# Mutating a minibinder against a Rhodospirillales helix-turn-helix protein

The target is a helix-turn-helix domain-containing protein from Rhodospirillales.

Target sequence: MGFLMSMDESPSHAAANLAKSGRIVGFQINSARQERNLTRRDLGDLLGVSPEQVERYETGEEAVPAGKLYRISELFGLPVTDFFRQPD

Starting binder sequence: MSEEELKEIKEMLEEIMELLEDFDFTEELYKELRKIIKETKSLEEAKRKILEVVHKALVEYYEKYGEEEKVNAAFWYAVDILFGPQ

In silico complex, binder last:
Amino acid sequence: MGFLMSMDESPSHAAANLAKSGRIVGFQINSARQERNLTRRDLGDLLGVSPEQVERYETGEEAVPAGKLYRISELFGLPVTDFFRQPD
Amino acid sequence: MSEEELKEIKEMLEEIMELLEDFDFTEELYKELRKIIKETKSLEEAKRKILEVVHKALVEYYEKYGEEEKVNAAFWYAVDILFGPQ
């Protein structure tokens, strides 16, 4: 995970939920990026991160920071809640 | 919303407001959040509207004060409260 939970002594349920939400958001970022014919390098340049970091966001390996997600929402012209739609 | 759904969203909002106490948000934010519950007829729509408001407030906080890790933790905790385990 790319951010620290509240130094979670809790069971893996909280970590699993964050991973699931991160995967959903990452999937939707990937889908929206590809619809706009942008490479991961293109999006990385717009966000100030490497294409490898974009990949980590898109796979859910690292949760996208709130500021980056806000920027993505602006760049793509999508309400932030579009990124929380279940893929199927 | 059903009585059960109203209770559920109110509890979620109370948890979110408690989470946000570590930030210096004004009562105007909390009034806006409570208004969503009163005006929205669908549990899922209320959750989405609450997240949009919270997200914007946290980003504005970040733009003014930085504290990126604190902001990110709060954002994803709010996501977990609203969309986490049922």
């Amino acid at each position: 995970m790319g951010f620290l939970m509240s130094m979670d002594e809790s069971p893996s349920h909280a970590a699993a939920n964050l991973a699931k939400s991160g995967r959903i958001v990452g999937f939707q970022i990937n889908s929206a990026r590809q619809e706009r014919n942008l490479t991961r390098r293109d999006l990385g340049d717009l966000l100030g991160v490497s294409p490898e970091q974009v990949e980590r966001y898109e796979t859910g390996e690292e949760a996208v920071p709130a500021g980056k997600l806000y920027r993505i929402s602006e760049l793509f012209g999508l309400p932030v809640t579009d990124f929380f739609r279940q893929p199927d | 919303m059903s009585e059960e759904e109203l209770k559920e969203i109110k509890e979620m909002l109370e948890e979110i407001m408690e989470l946000l106490e570590d930030f210096d948000f004004t009562e105007e934010l909390y009034k806006e959040l409570r208004k969503i519950i009163k005006e929205t007829k669908s549990l899922e729509e209320a959750k989405r509207k609450i997240l949009e408001v919270v997200h914007k407030a946290l980003v504005e906080y970040y733009e003014k004060y930085g504290e990126e890790e604190k902001v990110n933790a709060a954002f994803w905790y709010a996501v977990d409260i609203l969309f986490g385990p049922q």

All structures and changes in binding described here come from computation, not experiment.

## 1. H55P, V59N and Y77L

Together, H55P, V59N and Y77L are predicted to impair binding severely. In the starting binder, H55 hydrogen-bonds to the backbone of target A66 and lies against L69, Y70 and V80. Binder V59 also meets target Y70, and binder Y77 hydrogen-bonds to target S6. The variant cannot be placed reliably on the target. Proline lacks histidine's hydrogen-bonding groups and may distort helix 3, though any of the mutations could contribute. The starting sequence remains the working design.

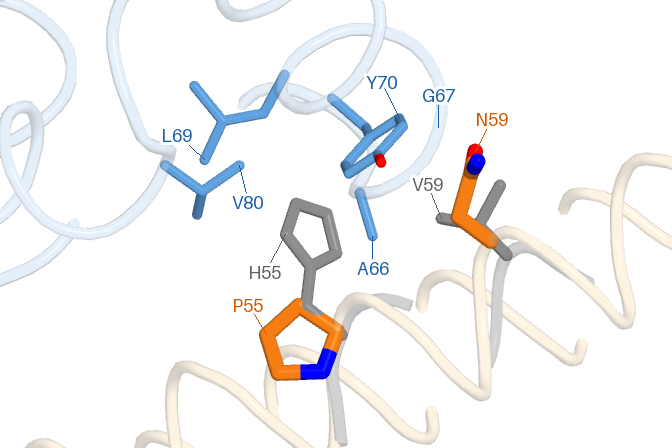
H55P and V59N near target A66, L69, Y70 and V80, with old side chains gray, new ones orange and target residues blue. Each close-up shows one of several predicted models, with close polar atoms joined by dashes; only those that persist from model to model count as bonds in the text.

## 2. R48Y and L51F

The pair R48Y and L51F is predicted to impair binding. Binder position 48 rests on target T81 with either side chain, while F51 extends leucine's contact with target F84 to V80 and T81. However, binder E52 loses its hydrogen bond to target T81, so the added aromatic bulk may be displacing a useful polar interaction.

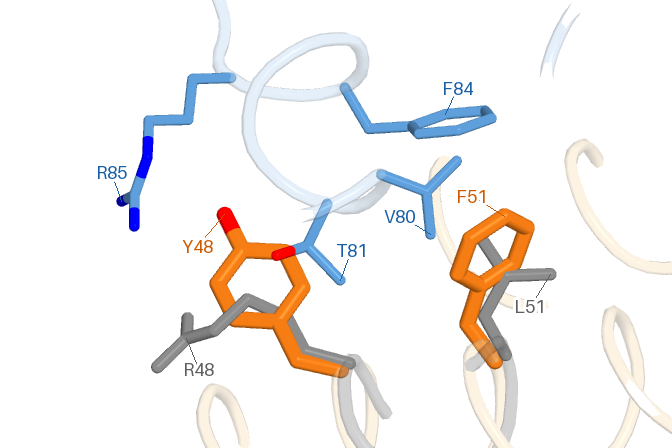
L51F and R48Y beside target V80, T81, F84 and R85.

## 3. E52D, E68D and Y77S

Predicted binding is impaired by E52D, E68D and Y77S. Aspartate, a methylene shorter than glutamate, gives up binder E52's hydrogen bond to target T81 and only grazes target V80. Binder S77 loses the bond to target S6, and D68 a marginal contact with target P65. The binder also shifts, taking its H55 off target L69. The shorter side chains appear unable to reach their partners.

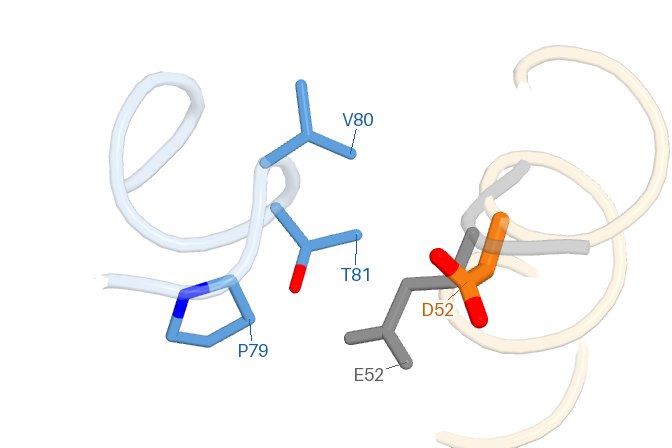
E52D beside target P79, V80 and T81.

## 4. E4P and K56P

E4P with K56P is predicted to improve binding, and this variant becomes the working design. Binder K56 only brushes target Y70, whereas proline sets its nonpolar ring against the tyrosine. Elsewhere, binder A73 gains contact with target F3, and binder W76 with target F84. Position 4 makes no lasting target contact before or after, so K56P is the likelier cause, although it is not tested alone.

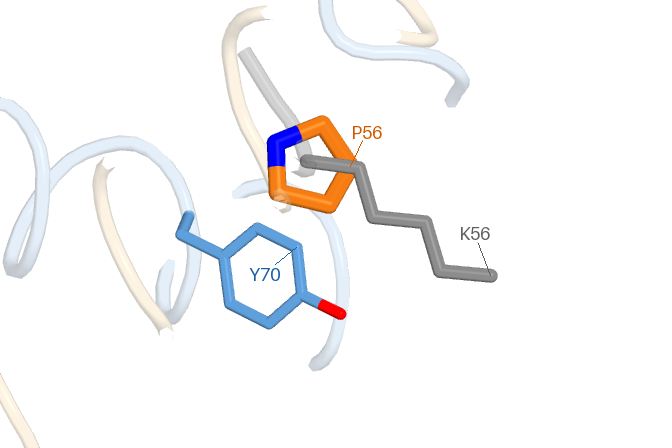
K56P beside target Y70.

## 5. E15R and F75Y

Combining E15R and F75Y is predicted to impair binding greatly. Replacing binder E15 removes a like charge near target D8, but the arginine finds no steady partner. Binder Y75 touches target A66, L69 and F84 just as phenylalanine does, so the contacts do not explain the loss. One possibility is the cost of burying a hydroxyl among nonpolar side chains.

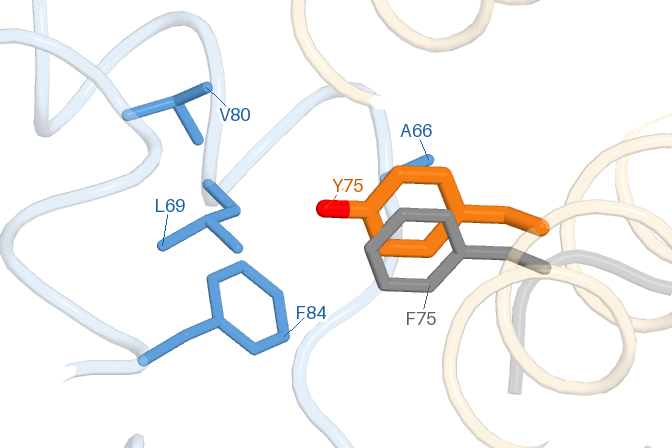
F75Y among target A66, L69, V80 and F84.

## 6. D22L and F75L

D22L and F75L are predicted to impair binding sharply, leaving no dependable model of the complex. In the working design, loop residue D22 hardly reaches target F3, while F75 sits against target A66, L69 and F84. Loss of that well-surrounded ring is the more plausible cause, though the loop mutation may also matter.

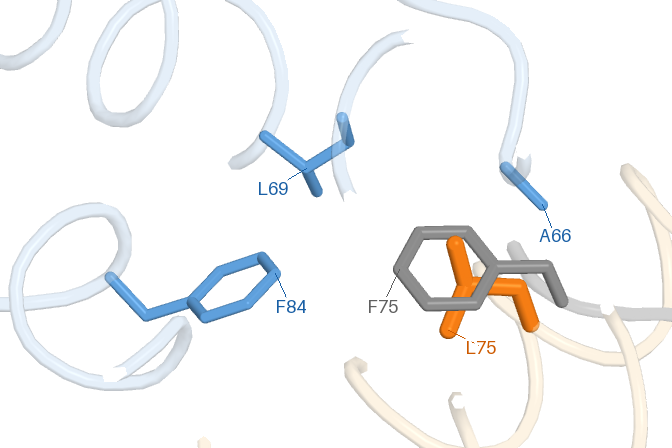
F75L among target A66, L69 and F84.

## 7. F75L and V79A

When F75L is paired with V79A, predicted binding is strongly impaired. Binder L75 keeps target A66 but loses L69 and F84, suggesting that leucine is too short to span the patch. Binder A79 still touches target F84, as valine does. Binder V59 gains contact with target A66, while binder D80 loses a hydrogen bond to target N17.

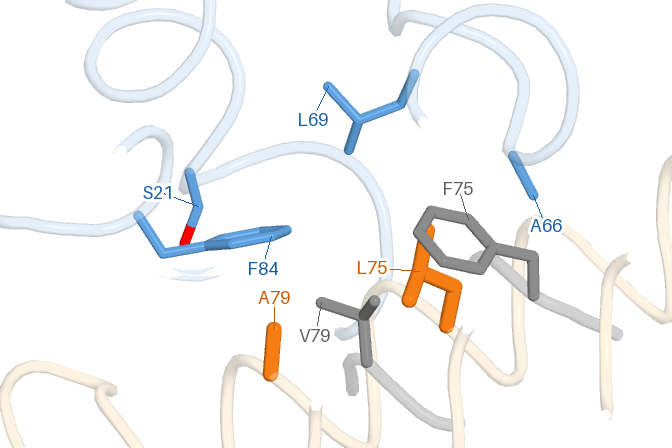
F75L and V79A with target S21, A66, L69 and F84.

## 8. L19F, H55F and Y77F

The variant carrying L19F, H55F and Y77F is predicted to impair binding. Binder F55 occupies histidine's site but cannot hydrogen-bond to the backbone of target A66. Binder position 19 loses target F3, and position 77 loses the tyrosine's contacts with target F3, M5 and M7. Binder P56 and A73 also part from target Y70 and F3, respectively. With such widespread losses, no single mutation can be blamed.

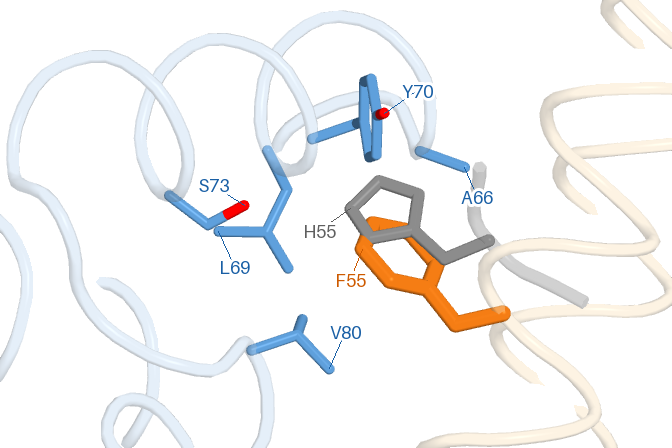
H55F among target A66, L69, Y70, S73 and V80.

## 9. E15Y and E52Y

Introducing E15Y and E52Y impairs predicted binding. Binder Y52 keeps a hydrogen bond to target T81 and lies across P79, V80 and T81, while Y15 has no stable partner. Binder F83 gains target T81, but binder A73 leaves target F3 and binder D80 loses its bond to target N17. These more distant losses may outweigh the extra local packing.

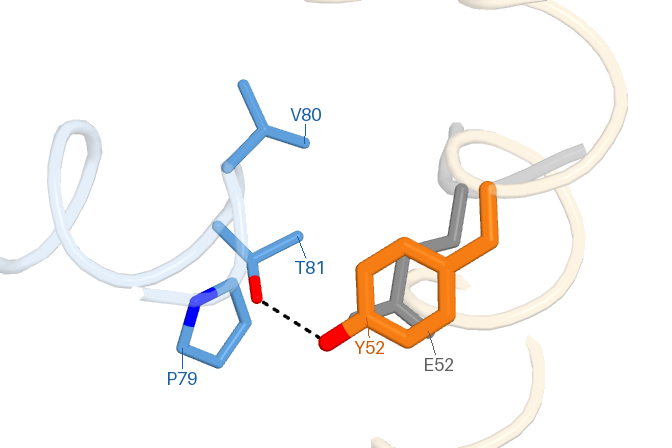
E52Y beside target P79, V80 and T81.

## 10. K35R, A73K and P85N

K35R, A73K and P85N are predicted to improve binding, and all three pass into the working design. The contacts offer no clear reason. Binder position 35 does not engage the target in either form, K73 gives up alanine's contact with target F3, and N85 only skims target N17, against which proline packs.

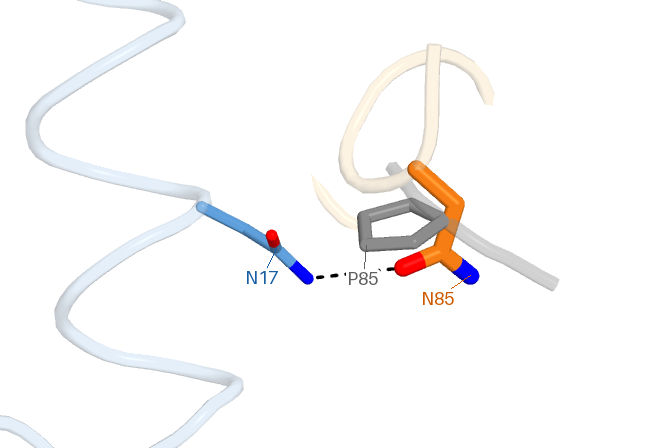
P85N beside target N17.

## 11. L51M and F75M

With L51M and F75M, predicted binding is essentially unchanged, and neither is kept. Binder M51 preserves leucine's contacts with target T81 and F84. Binder M75 loses target F84 but holds A66 and L69, so flexible methionine may reach where branched leucine cannot. Binder W76 loses target L18 and F84, perhaps offset by binder Y77 meeting L18 and binder V59 meeting target A66.

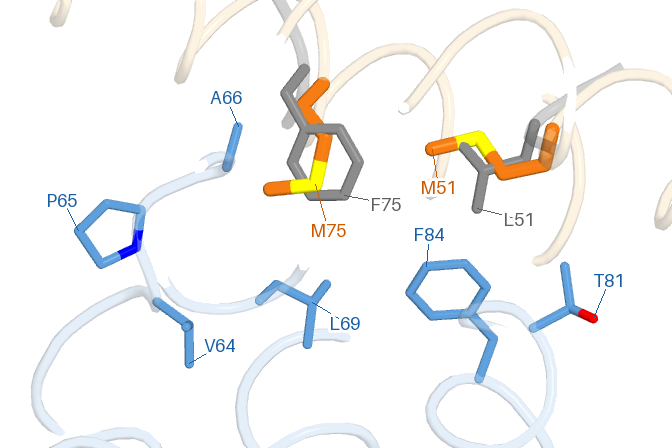
F75M and L51M with target A66, L69, T81 and F84.

## 12. V79A and D80V

V79A and D80V together are predicted to improve binding greatly, giving a new working design. Binder D80 has only glancing contacts with target A14, N17 and L18, whereas valine settles against M7, N17 and L18. A nonpolar group probably suits this site because it packs without the cost of stripping water from a carboxylate. Binder A79 retains target F84, binder F83 gains target T81, and binder W76 loses its packing against target V64.

V79A also occurs in variant 7, which points toward D80V for the gain here and F75L for the loss there, though neither is isolated.

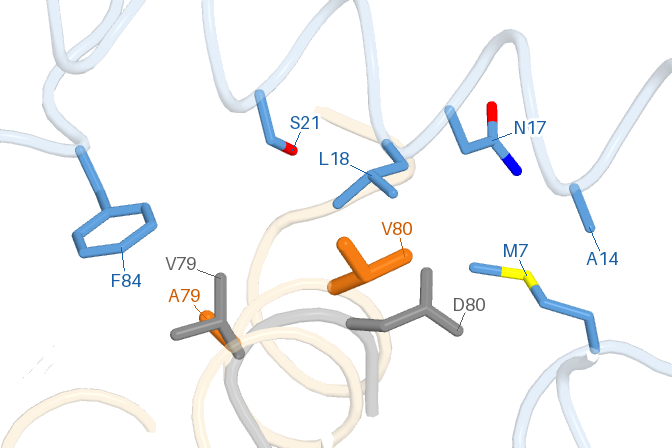
D80V and V79A with target M7, A14, N17, L18 and F84.

## 13. L19G and G84N

L19G and G84N leave predicted binding about the same, so the working design stands. Binder N84 hydrogen-bonds to target N17 and S21, which glycine scarcely touches. Meanwhile, the binder's terminal Q86 loses backbone hydrogen bonds with target K20 and the target's own Q86, and binder position 19 loses a faint contact with target M5. One set of polar contacts seems to be traded for another.

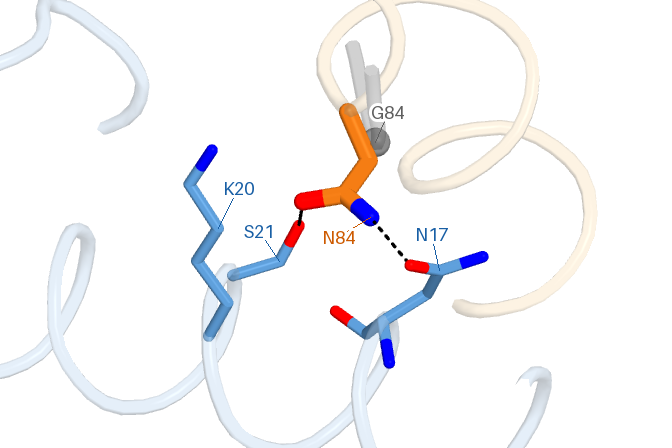
G84N beside target N17, K20 and S21.

## 14. P4K and V80F

P4K combined with V80F is predicted to impair binding. Binder position 4 remains out of contact. Binder F80 keeps target N17 and L18 but loses M7, suggesting that the large, flat ring fits this site less well than compact valine.

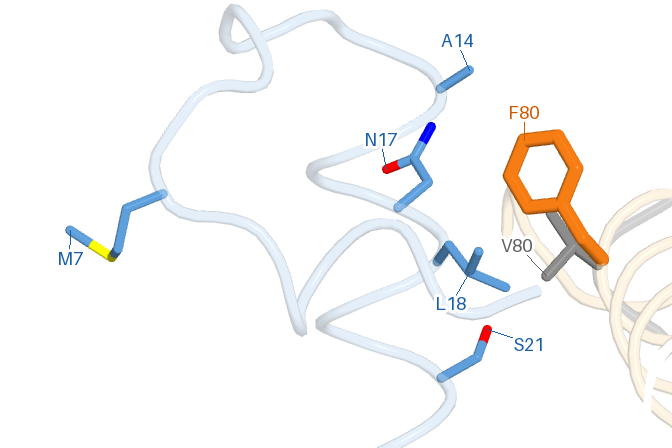
V80F among target M7, A14, N17, L18 and S21.

## 15. H55F and N72M

The mutations H55F and N72M are predicted to impair binding severely, and no convincing bound arrangement emerges. In the working design, H55 and N72 both hydrogen-bond to the backbone of target A66, and N72 also rests on target P65. Neither replacement offers an equivalent polar group, so the variant probably loses anchors that orient helices 3 and 4.

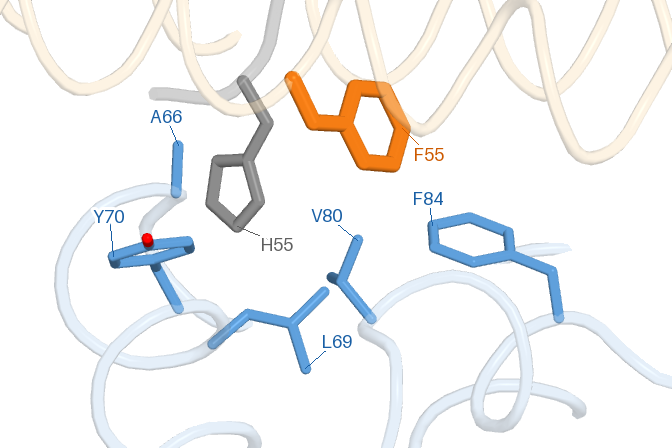
H55F with target A66, L69, Y70, V80 and F84.

## 16. P56W, N72W and W76M

Predicted binding is heavily impaired by P56W, N72W and W76M, and the binder's placement becomes uncertain. In the working design, W76 nestles among target L18, S21, G22, V25, A63 and F84 and hydrogen-bonds to the backbone of V64. Methionine supplies neither the broad ring nor its NH donor. The new tryptophans may also crowd the sites where binder P56 meets target Y70 and binder N72 meets target P65 and A66.

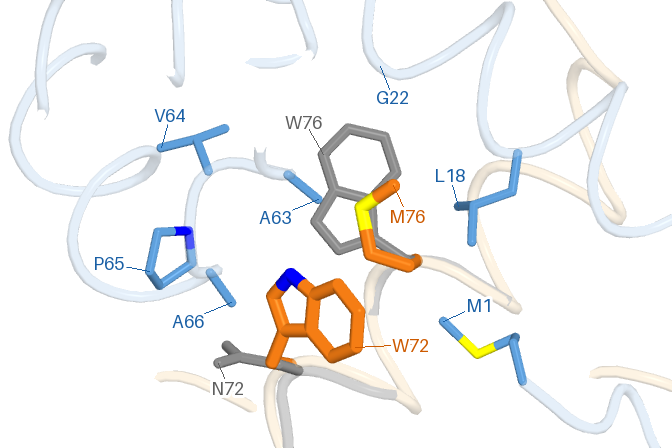
W76M and N72W, overlaid on the working design's pose, with target L18, G22, A63, V64, P65 and A66.

## 17. V71F and W76V

V71F with W76V is predicted to impair binding greatly, and the variant has no trustworthy position on the target. Binder V71 lies at the fringe, just reaching target A66. Valine at binder position 76 can neither fill tryptophan's pocket nor bond to target V64, which is the likelier explanation, although crowding by binder F71 cannot be excluded.

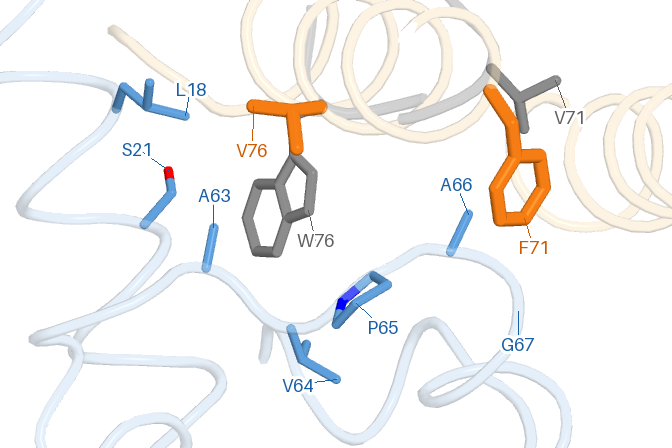
W76V and V71F, overlaid on the working design's pose, with target L18, S21, A63, V64 and A66.

## 18. H55F and G84P

Pairing H55F with G84P strongly impairs predicted binding. Binder F55 contacts target A66, L69, Y70 and V80 but again lacks the backbone hydrogen bond. Binder P84 loses glycine's light contact with target N17 and S21, and the backbone bond between binder Q86 and target Q86 disappears. New contacts from binder Y77 to target L4 and binder N85 to target K20 apparently do not compensate.

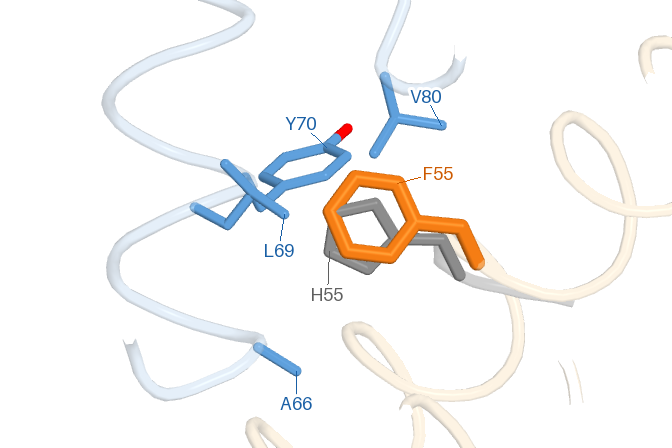
H55F among target A66, L69, Y70 and V80.

## 19. P56D and V80I

P56D and V80I are predicted to impair binding by a wide margin. Charged binder D56 abandons proline's contact with target Y70, and binder I80, like phenylalanine, keeps target N17 and L18 but loses M7. Binder L51 also leaves target V80, and binder E52 loses both its packing and its hydrogen bond with target T81, suggesting that helix 3 sits less snugly.

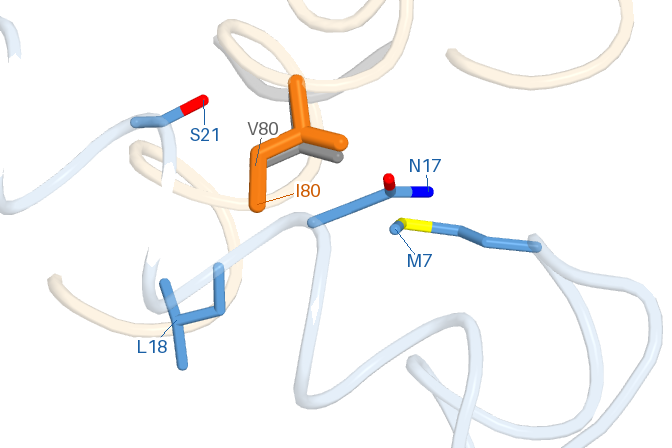
V80I among target M7, N17, L18 and S21.

## The resulting design and what the target favors

The best design is variant 12, which carries E4P, K35R, K56P, A73K, V79A, D80V and P85N and is predicted to bind far better than the starting binder.

Final sequence: MSEPELKEIKEMLEEIMELLEDFDFTEELYKELRRIIKETKSLEEAKRKILEVVHPALVEYYEKYGEEEKVNKAFWYAAVILFGNQ

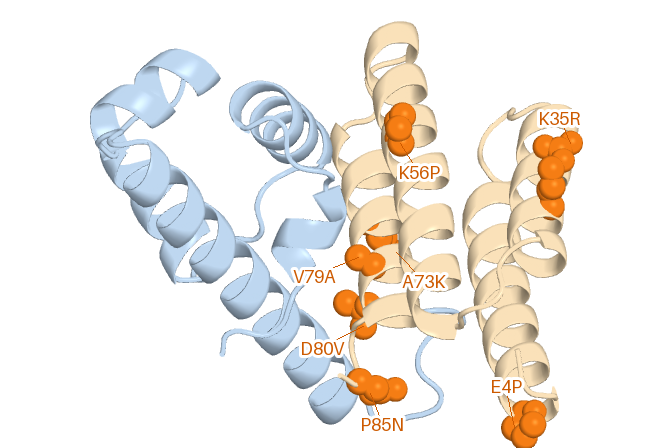
The final complex, with the target pale blue, the binder pale orange and side chains that differ from the start shown as orange spheres.

The predictions favor an interface carried by binder helices 3 and 4, although every variant combines mutations, so preferences at single positions are inferences. At its center, binder H55 and N72 hydrogen-bond to the target backbone at A66, and binder W76 does so at V64, each packing against the target as well. Binder position 75 needs a nonpolar side chain that reaches target L69: phenylalanine serves, and methionine appears tolerated.

Around this center, the predictions favor compact nonpolar residues, with binder P56 against target Y70 and binder V80 against target M7, N17 and L18. Binder L51 and A79 suffice beside target F84. Glutamate at binder position 52 has the reach to bond with target T81, and tyrosine at 77 engages the target's N-terminal loop.

They disfavor replacing the backbone-bonding side chains with purely hydrophobic ones, shortening binder E52, and placing leucine or tyrosine at binder position 75, aspartate at 56, or phenylalanine or isoleucine at 80. Added bulk and new hydrogen bonds bring no predicted benefit in the variants where existing hydrogen bonds are lost in exchange.